Designing a minibinder against an Rrf2 family regulator

The binder covers a stretch of helices and loops on an Rrf2 family transcriptional regulator from Spirochaetota, a surface that mixes nonpolar and charged side chains. Nothing here is measured; structures and outcomes alike are computed predictions.

Target sequence: MRITTKGRYALKAILFLAKYHDGSPISIKEISSAEHISPEFLEQLFFKLKKAQIISSVRGPGGGFSLSKDLNTISVKDVFDAVGEGLDLTPCTSCDDDTPACVNQEECLSYDVWKAAADQIQGFFGTLSLKNILDGNVRNFFDPEKELN

The binder has 63 residues and two helices, and starts as: SREEIIEEMYEVAEEIIDFFFDVLSDTNDDDDFADFFDDVKKYIKDLFDNIFEILNKIFKKNS

The two are predicted to dock like this:
């Protein structure tokens, strides 16, 4: 499994937007300079994030972007889905990879294990909100009451 | 094989940890983010413990 620059840069950019947002939009130029991401790649990512209604653009040349949802409603999975960051954990896309059907029990059983792992990892990213990350608190999946006390 | 699955699971864990470190690399002056990384590592460990139990159940019937 690889988390590519689509997911990494999208999350970096949106966390910068969330961290420094004070009610004013932030430009692609500001984010590009702060996070060291090319402006062209950021525009592609933000087009997709805007299409997914995670961010909104503010009018005119010289406007910018702001979050369109509360931080606690935007998950890491939401960001990944918007930019097309697939978490491909399955090493095999078909059970019939030159073995005659699924007579090789080890290969078929490994698919079930990988599917279970993929579901759990996707669930983890789906419960991890931008607010959790910015607060430094991952209470959704580590029992937040334990962390506080 | 079982060992290959376990090795790939460790590579997945490294990728997830590297991902969060990369995303938050300029904020290490906050103690809260050190706690965040510890929480992520605990979650990955718990995830892997669950997967290893599934693996053991599946492959133990061969012994």
């Amino acid at each position: 499994m690889r988390i590519t620059t689509k997911g990494r840069y999208a999350l970096k950019a949106i966390l910068f937007l969330a961290k420094y947002h004070d009610g004013s939009p932030i430009s692609i130029k500001e984010i590009s300079s702060a996070e060291h991401i090319s402006p062209e790649f950021l525009e592609q990512l933000f087009f997709k994030l805007k299409k997914a209604q995670i961010i909104s653009s503010v009018r005119g040349p010289g406007g910018g972007f702001s979050l369109s949802k509360d931080l606690n409603t935007i998950s890491v999975k939401d960001v990944f889905d918007a930019v097309g960051e697939g978490l491909d954990l399955t090493p095999c896309t078909s059970c019939d990879d030159d073995t005659p059907a699924c007579v090789n029990q080890e290969e078929c059983l490994s698919y079930d294990v990988w599917k279970a792992a993929a579901d759990q990892i996707q669930g983890f990213f789906g419960t991890l909100s931008l607010k959790n990350i910015l607060d430094g608190n991952v209470r959704n999946f580590f029992d937040p009451e334990k962390e506080l006390n | 094989s079982r060992e290959e699955i376990i090795e790939e699971m460790y590579e997945v864990a490294e990728e997830i940890i590297d991902f969060f470190f990369d995303v938050l690399s300029d904020t290490n002056d906050d103690d809260d983010f050190a706690d965040f990384f510890d929480d992520v590592k605990k979650y990955i460990k718990d995830l892997f413990d669950n997967i290893f139990e599934i693996l053991n159940k599946i492959f133990k019937k061969n012994s």

Each design makes one or more swaps in the working design, the best so far.

1. Problem: Binder Val23, in the first helix, touches target Leu11 and Lys12. What follows from swapping Val23 to Leu? Solution: Predicted affinity increases, and this becomes the working design. Leu23 meets target Leu11, Leu15 and Ile133, suggesting that a larger side chain fills this nonpolar patch better.

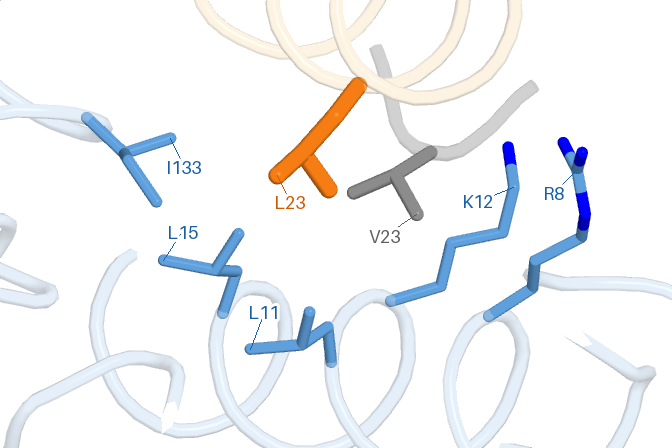
Val23 to Leu, with the old side chain gray, the new one orange, and target residues including Leu11, Leu15 and Ile133 blue. Each close-up shows one of several predicted models, with close polar atoms joined by dashes; only those that persist from model to model count as bonds in the text.

2. Problem: Binder Tyr43, in the second helix, lies against target Phe124, Phe141 and Phe142. How does Tyr43 to Glu fare? Solution: Predicted binding is improved, and the swap stays. Glu43 still touches target Phe124 and Phe141. A slender, flexible side chain may fit better than a ring, though the contacts alone do not explain the gain.

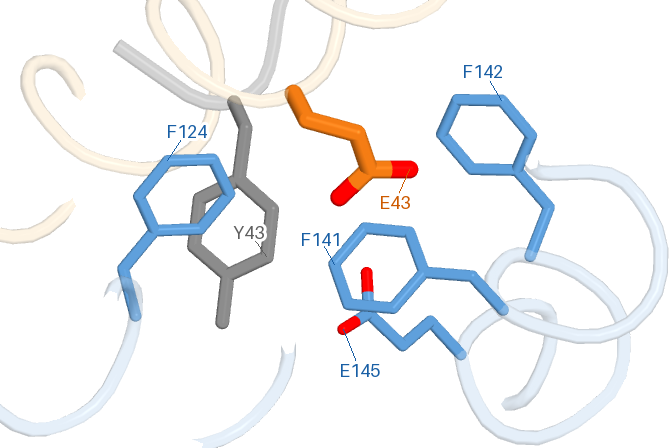
Tyr43 to Glu beside target Phe124, Phe141 and Phe142.

3. Problem: Binder Glu8 touches target Trp114, and binder Glu43 touches target Phe124 and Phe141. What about Glu8 to Tyr with Glu43 to Lys? Solution: Predicted binding is essentially unchanged, so neither is kept. Tyr8 adds target Leu89 and a hydrogen bond to the target Met1 backbone. Lys43 retains both phenylalanines, hinting that charge matters little there, although the swaps could offset each other.

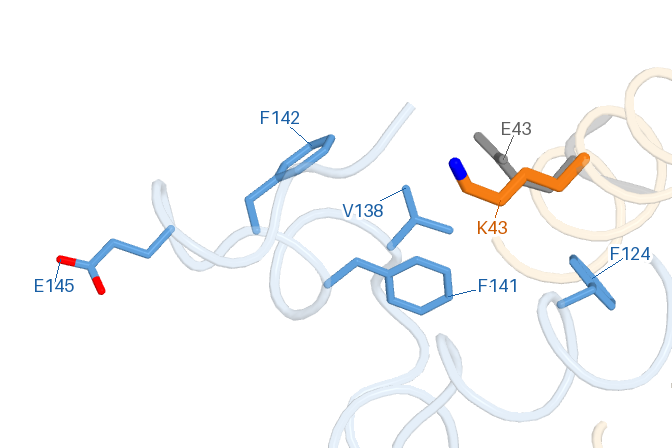
Glu43 to Lys near target Phe124, Phe141 and Glu145.

4. Problem: Binder Asp26 sits near the like charge of target Glu35, while binder Phe48 touches target Ile121. What do Asp26 to Glu and Phe48 to Glu bring? Solution: Computed binding goes down sharply, and both are dropped. Glu26 forms a salt bridge with target Lys12 but remains near Glu35, and Glu48 has no lasting contact. Trading a nonpolar ring for a charge may be costly, but neither swap is isolated.

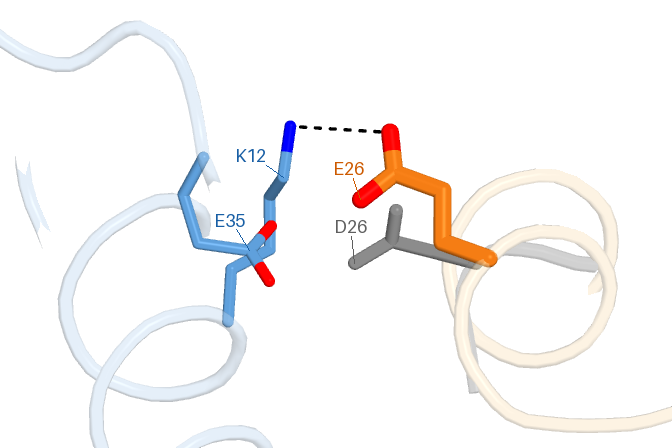
Asp26 to Glu with target Lys12 and Glu35.

5. Problem: In the second helix, binder Leu47 touches target Gln120, Ile121 and Phe124, while binder Phe48 and Ile58 meet target Ile121 and Val113, respectively. What comes of Leu47 to Phe, Phe48 to Tyr and Ile58 to Phe? Solution: Predicted affinity decreases greatly, and the working design stands. Phe47 loses target Phe124, Tyr48 loses steady contact, and Phe58 keeps target Val113. Together, the larger side chains may seat this helix poorly.

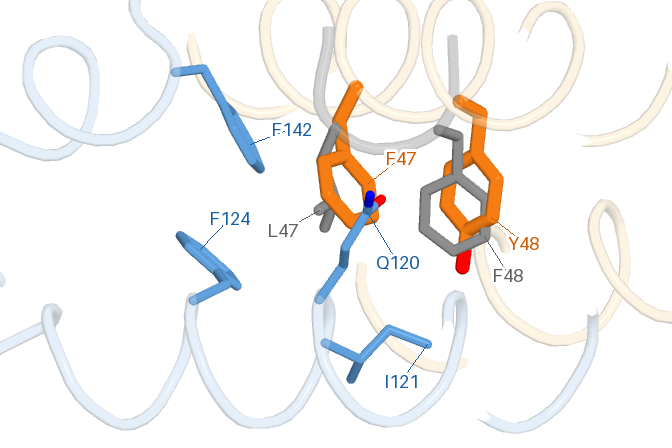
Leu47 to Phe and Phe48 to Tyr near target Gln120, Ile121 and Phe124.

6. Problem: Binder Ile16 touches target Ile121, and Asn28, in the binder's loop, hydrogen-bonds to the target Ile133 backbone. What happens with Ile16 to Leu and Asn28 to Lys? Solution: Computed binding holds about level, and neither is kept. Leu16 adds target Met1 and Phe125, while Lys28 gives up the hydrogen bond. Gain and loss may cancel.

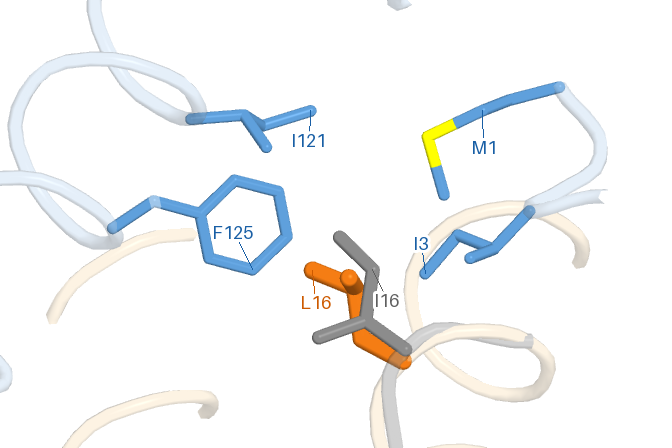
Ile16 to Leu among target Met1, Ile121 and Phe125.

7. Problem: Binder Leu23 now rests against target Leu11, Lys12 and Leu15. Does Leu23 to Ile matter? Solution: Predicted affinity hardly moves, so leucine stays. Ile23 keeps target Leu11 and Lys12 but loses Leu15. Since both isomers outdo valine, nonpolar volume seems more important here than branching.

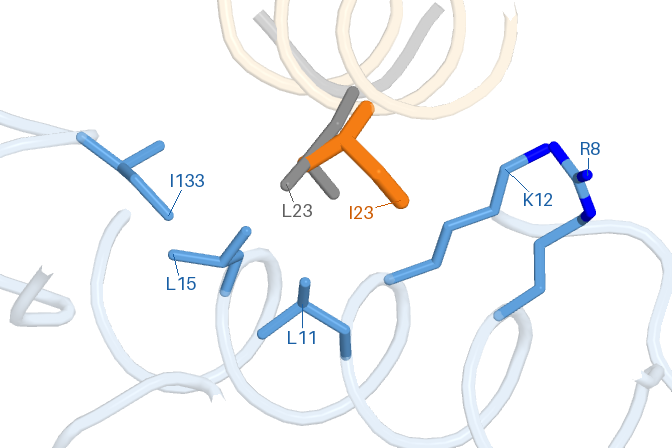
Leu23 to Ile beside target Leu11, Lys12 and Leu15.

8. Problem: Binder Glu8, early in the first helix, leans on target Trp114. What does Glu8 to Phe do? Solution: Predicted binding is reduced, and glutamate remains. Phe8 reaches target Leu89, Trp114 and Ile121, but binder Met9 and Val12 lose that tryptophan. The ring may displace its neighbors without offering the hydrogen bond that tyrosine makes in design 3.

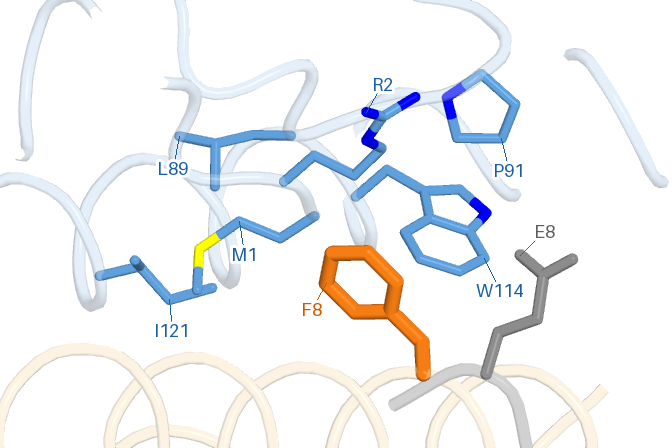
Glu8 to Phe among target Leu89, Trp114 and Ile121.

9. Problem: Binder Glu15 touches target Arg2, hydrogen-bonds to the target Ile3 backbone and pairs with target Arg8. Binder Glu43 meets target Phe124 and Phe141. How do Glu15 to Tyr and Glu43 to Trp fare? Solution: Computed binding goes down steeply, and both are discarded. Tyr15 keeps the hydrogen bond but loses the salt bridge, while Trp43 trades target Phe141 for Gln120 and Ile121. The binder shifts position; lost charge, added bulk or both may be responsible.

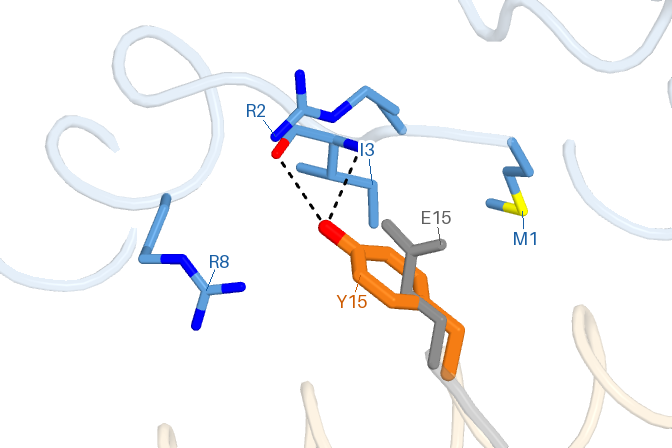
Glu15 to Tyr near target Arg2, Ile3 and Arg8.

10. Problem: Binder Ile16 touches target Ile121, and binder Phe19 sits among target Ile3, Arg8, Leu11 and Phe80. What follows from Ile16 to Arg with Phe19 to Tyr? Solution: Predicted binding is greatly reduced, and neither is kept. The binder can no longer be placed reliably, so its contacts are unknown. Burying a charge and a hydroxyl in largely nonpolar surroundings is a plausible cause.

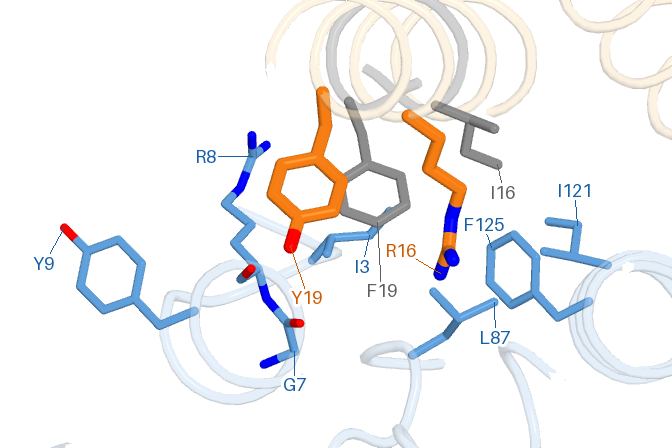
Ile16 to Arg and Phe19 to Tyr, overlaid on the earlier design's pose, near target Ile3, Arg8 and Ile121.

11. Problem: Binder Val12 touches target Arg2 and Trp114, and binder Asp26 remains near target Glu35. What about Val12 to Ile with Asp26 to Ser? Solution: Predicted affinity is about the same, and the working design stands. Ile12 meets target Leu89 and Trp114, while Ser26 only grazes target Lys12. Removing the like charge brings no evident benefit in this pairing.

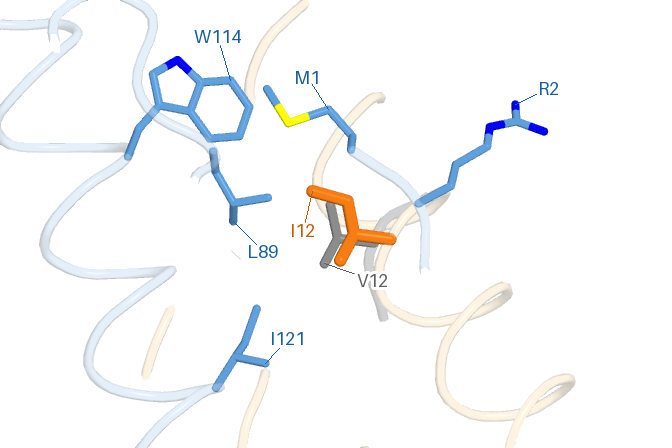
Val12 to Ile beside target Arg2, Leu89 and Trp114.

12. Problem: In the second helix, binder Asp46 has no lasting contact, and binder Phe59 just brushes target Val113. What comes of Asp46 to Lys and Phe59 to Tyr? Solution: Computed binding goes up, and both carry forward. Tyr59 settles against target Leu109 and Val113, while Lys46 finds no steady partner. Closer packing may help, as may making an acidic binder less negative; the two cannot be separated here.

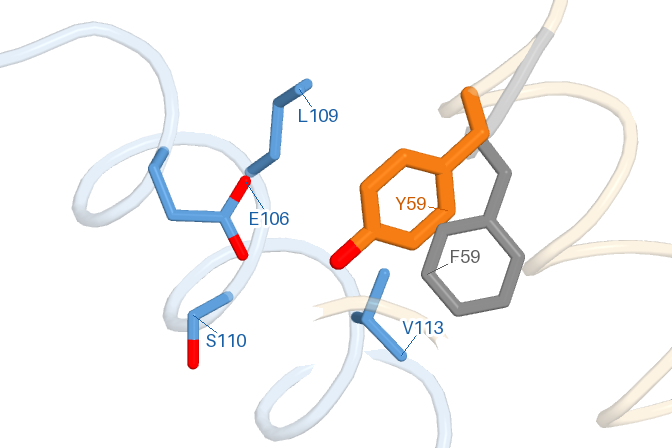
Phe59 to Tyr near target Glu106, Leu109 and Val113.

13. Problem: Binder Asp18 forms a salt bridge with target Arg8. What does Asp18 to Tyr do? Solution: Predicted binding is practically unchanged, and aspartate stays. Tyr18 makes no stable contact. The bridge seems dispensable, perhaps because binder Glu15 and Asp22 also pair with that arginine.

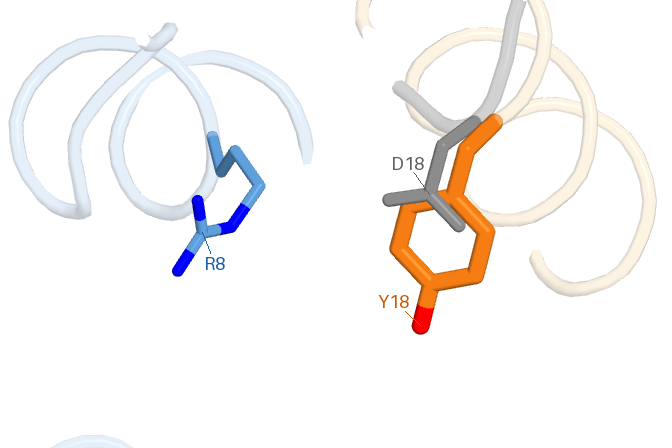
Asp18 to Tyr with target Arg8.

14. Problem: Binder Thr27 touches target Leu15, and its backbone hydrogen-bonds to target Lys19. Binder Val40 meets target Phe141. How do Thr27 to Val and Val40 to Met fare? Solution: Predicted affinity increases, and both join the working design. Those contacts persist, while Val27 adds target Leu134 and Met40 adds target Leu128. The pair probably buries more nonpolar surface, though each swap's share is unknown.

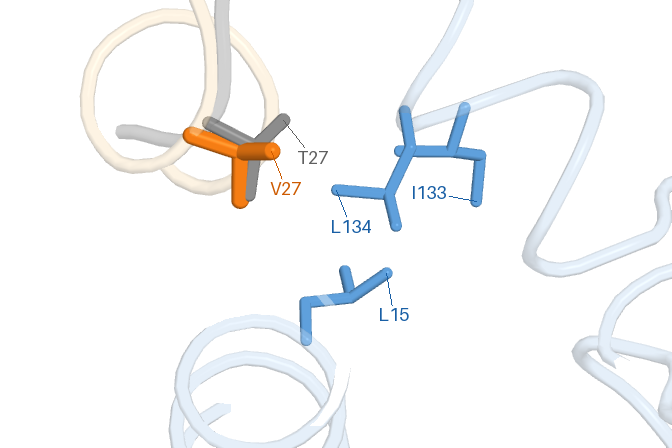
Thr27 to Val beside target Leu15, Ile133 and Leu134.

15. Problem: Binder Met9 lies against target Trp114 and Ala117. What happens with Met9 to Leu? Solution: Computed binding stays roughly level, and the swap is set aside. The shorter Leu9 touches only target Trp114, suggesting that reaching Ala117 from here adds little.

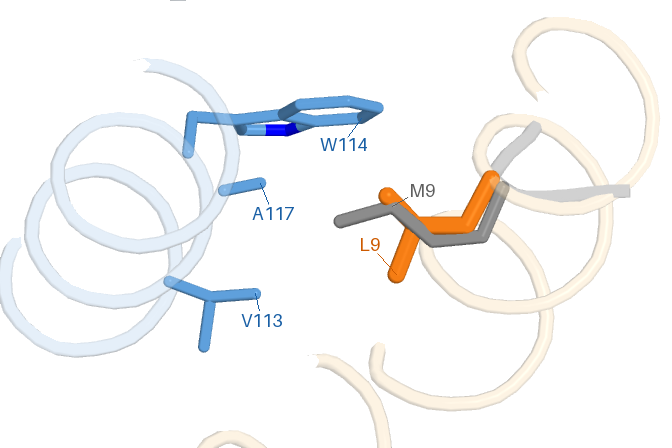
Met9 to Leu near target Trp114 and Ala117.

16. Problem: Binder Phe19 touches target Ile3, Arg8, Leu11 and Phe80; binder Asp22 pairs with target Arg8 and Lys12; binder Leu23 meets target Leu11, Lys12, Leu15 and Ile133. What follows from Phe19 to Trp, Asp22 to Leu and Leu23 to Ala? Solution: Predicted affinity decreases sharply, and none is kept. Trp19 adds target Gly7, Leu22 loses the salt bridges, and Ala23 touches only target Arg8. Binder Glu15 also loses its polar bonds. Lost charge pairing and a vacated nonpolar patch may both contribute.

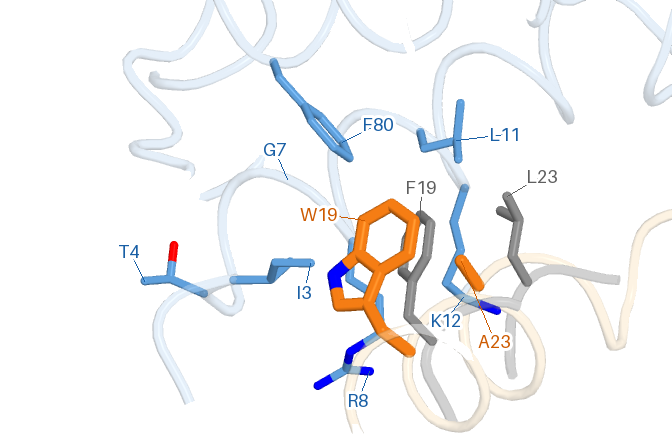
Phe19 to Trp and Leu23 to Ala among target Ile3, Gly7, Arg8, Leu11 and Phe80.

17. Problem: Binder Arg2 has no steady partner, binder Met9 touches target Trp114 and Ala117, and binder Asn28 hydrogen-bonds to the target Ile133 backbone. What about Arg2 to Gln, Met9 to Leu and Asn28 to His? Solution: Predicted binding is improved, and all three stay. Gln2 grazes target Glu106, Leu9 keeps target Trp114, and His28 retains the hydrogen bond while adding target Leu134. Binder Glu43 gains hydrogen bonds to the backbone of target Asn140 and Phe141. Since Met9 to Leu alone changes little, the gain probably involves the other swaps.

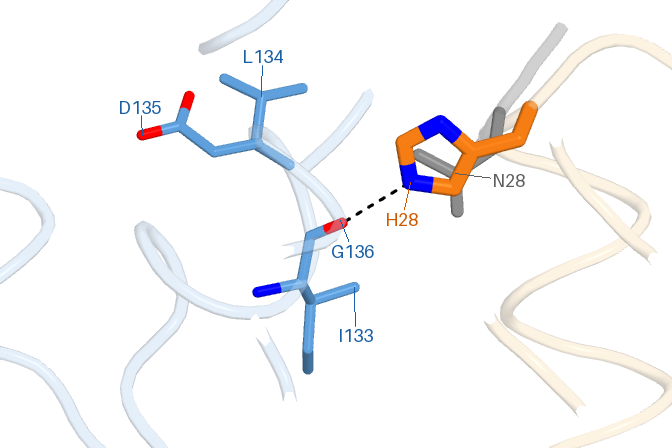
Asn28 to His beside target Ile133 and Leu134.

Design 17 is the best overall, with a confidently modelled interface and predicted binding far above that of the start.

Final sequence: SQEEIIEELYEVAEEIIDFFFDLLSDVHDDDDFADFFDDMKKEIKKLFDNIFEILNKIYKKNS

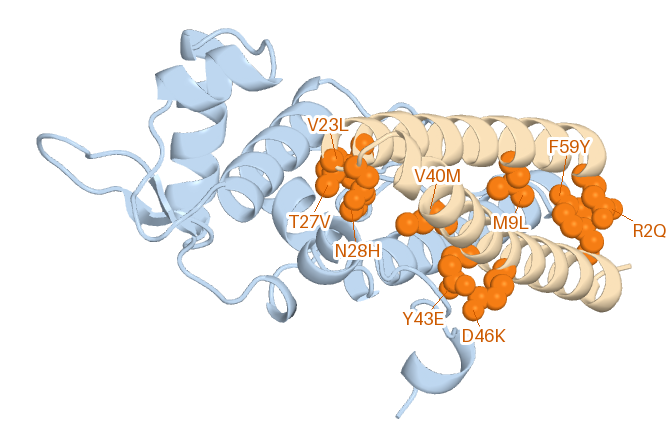
The final complex, with the target pale blue, the binder pale orange and side chains that differ from the start as orange spheres.

What does this target want from a binder? Along the first helix, the predictions favor nonpolar side chains: binder Ile16, Phe19 and Phe20 cover the surface around target Leu11, Phe80 and Phe125, and leucine or isoleucine suits position 23 better than valine. Beside them, acidic binder Glu15 and Asp22 engage the basic patch of target Arg8 and Lys12. Near the turn, the favored design has Val27 and His28 against target Leu134.

Along the second helix, it places nonpolar Met40, Leu47 and Ile58 against the target, a slender polar side chain at 43 beside target Phe124 and Phe141, and Tyr59 against target Leu109 and Val113. The predictions disfavor phenylalanine at binder position 8. Less certainly, because the swaps come in groups, they also argue against a charge at 16 or 48, bulky rings at 43 or 47, alanine at 23, and losing the acids at 15 or 22.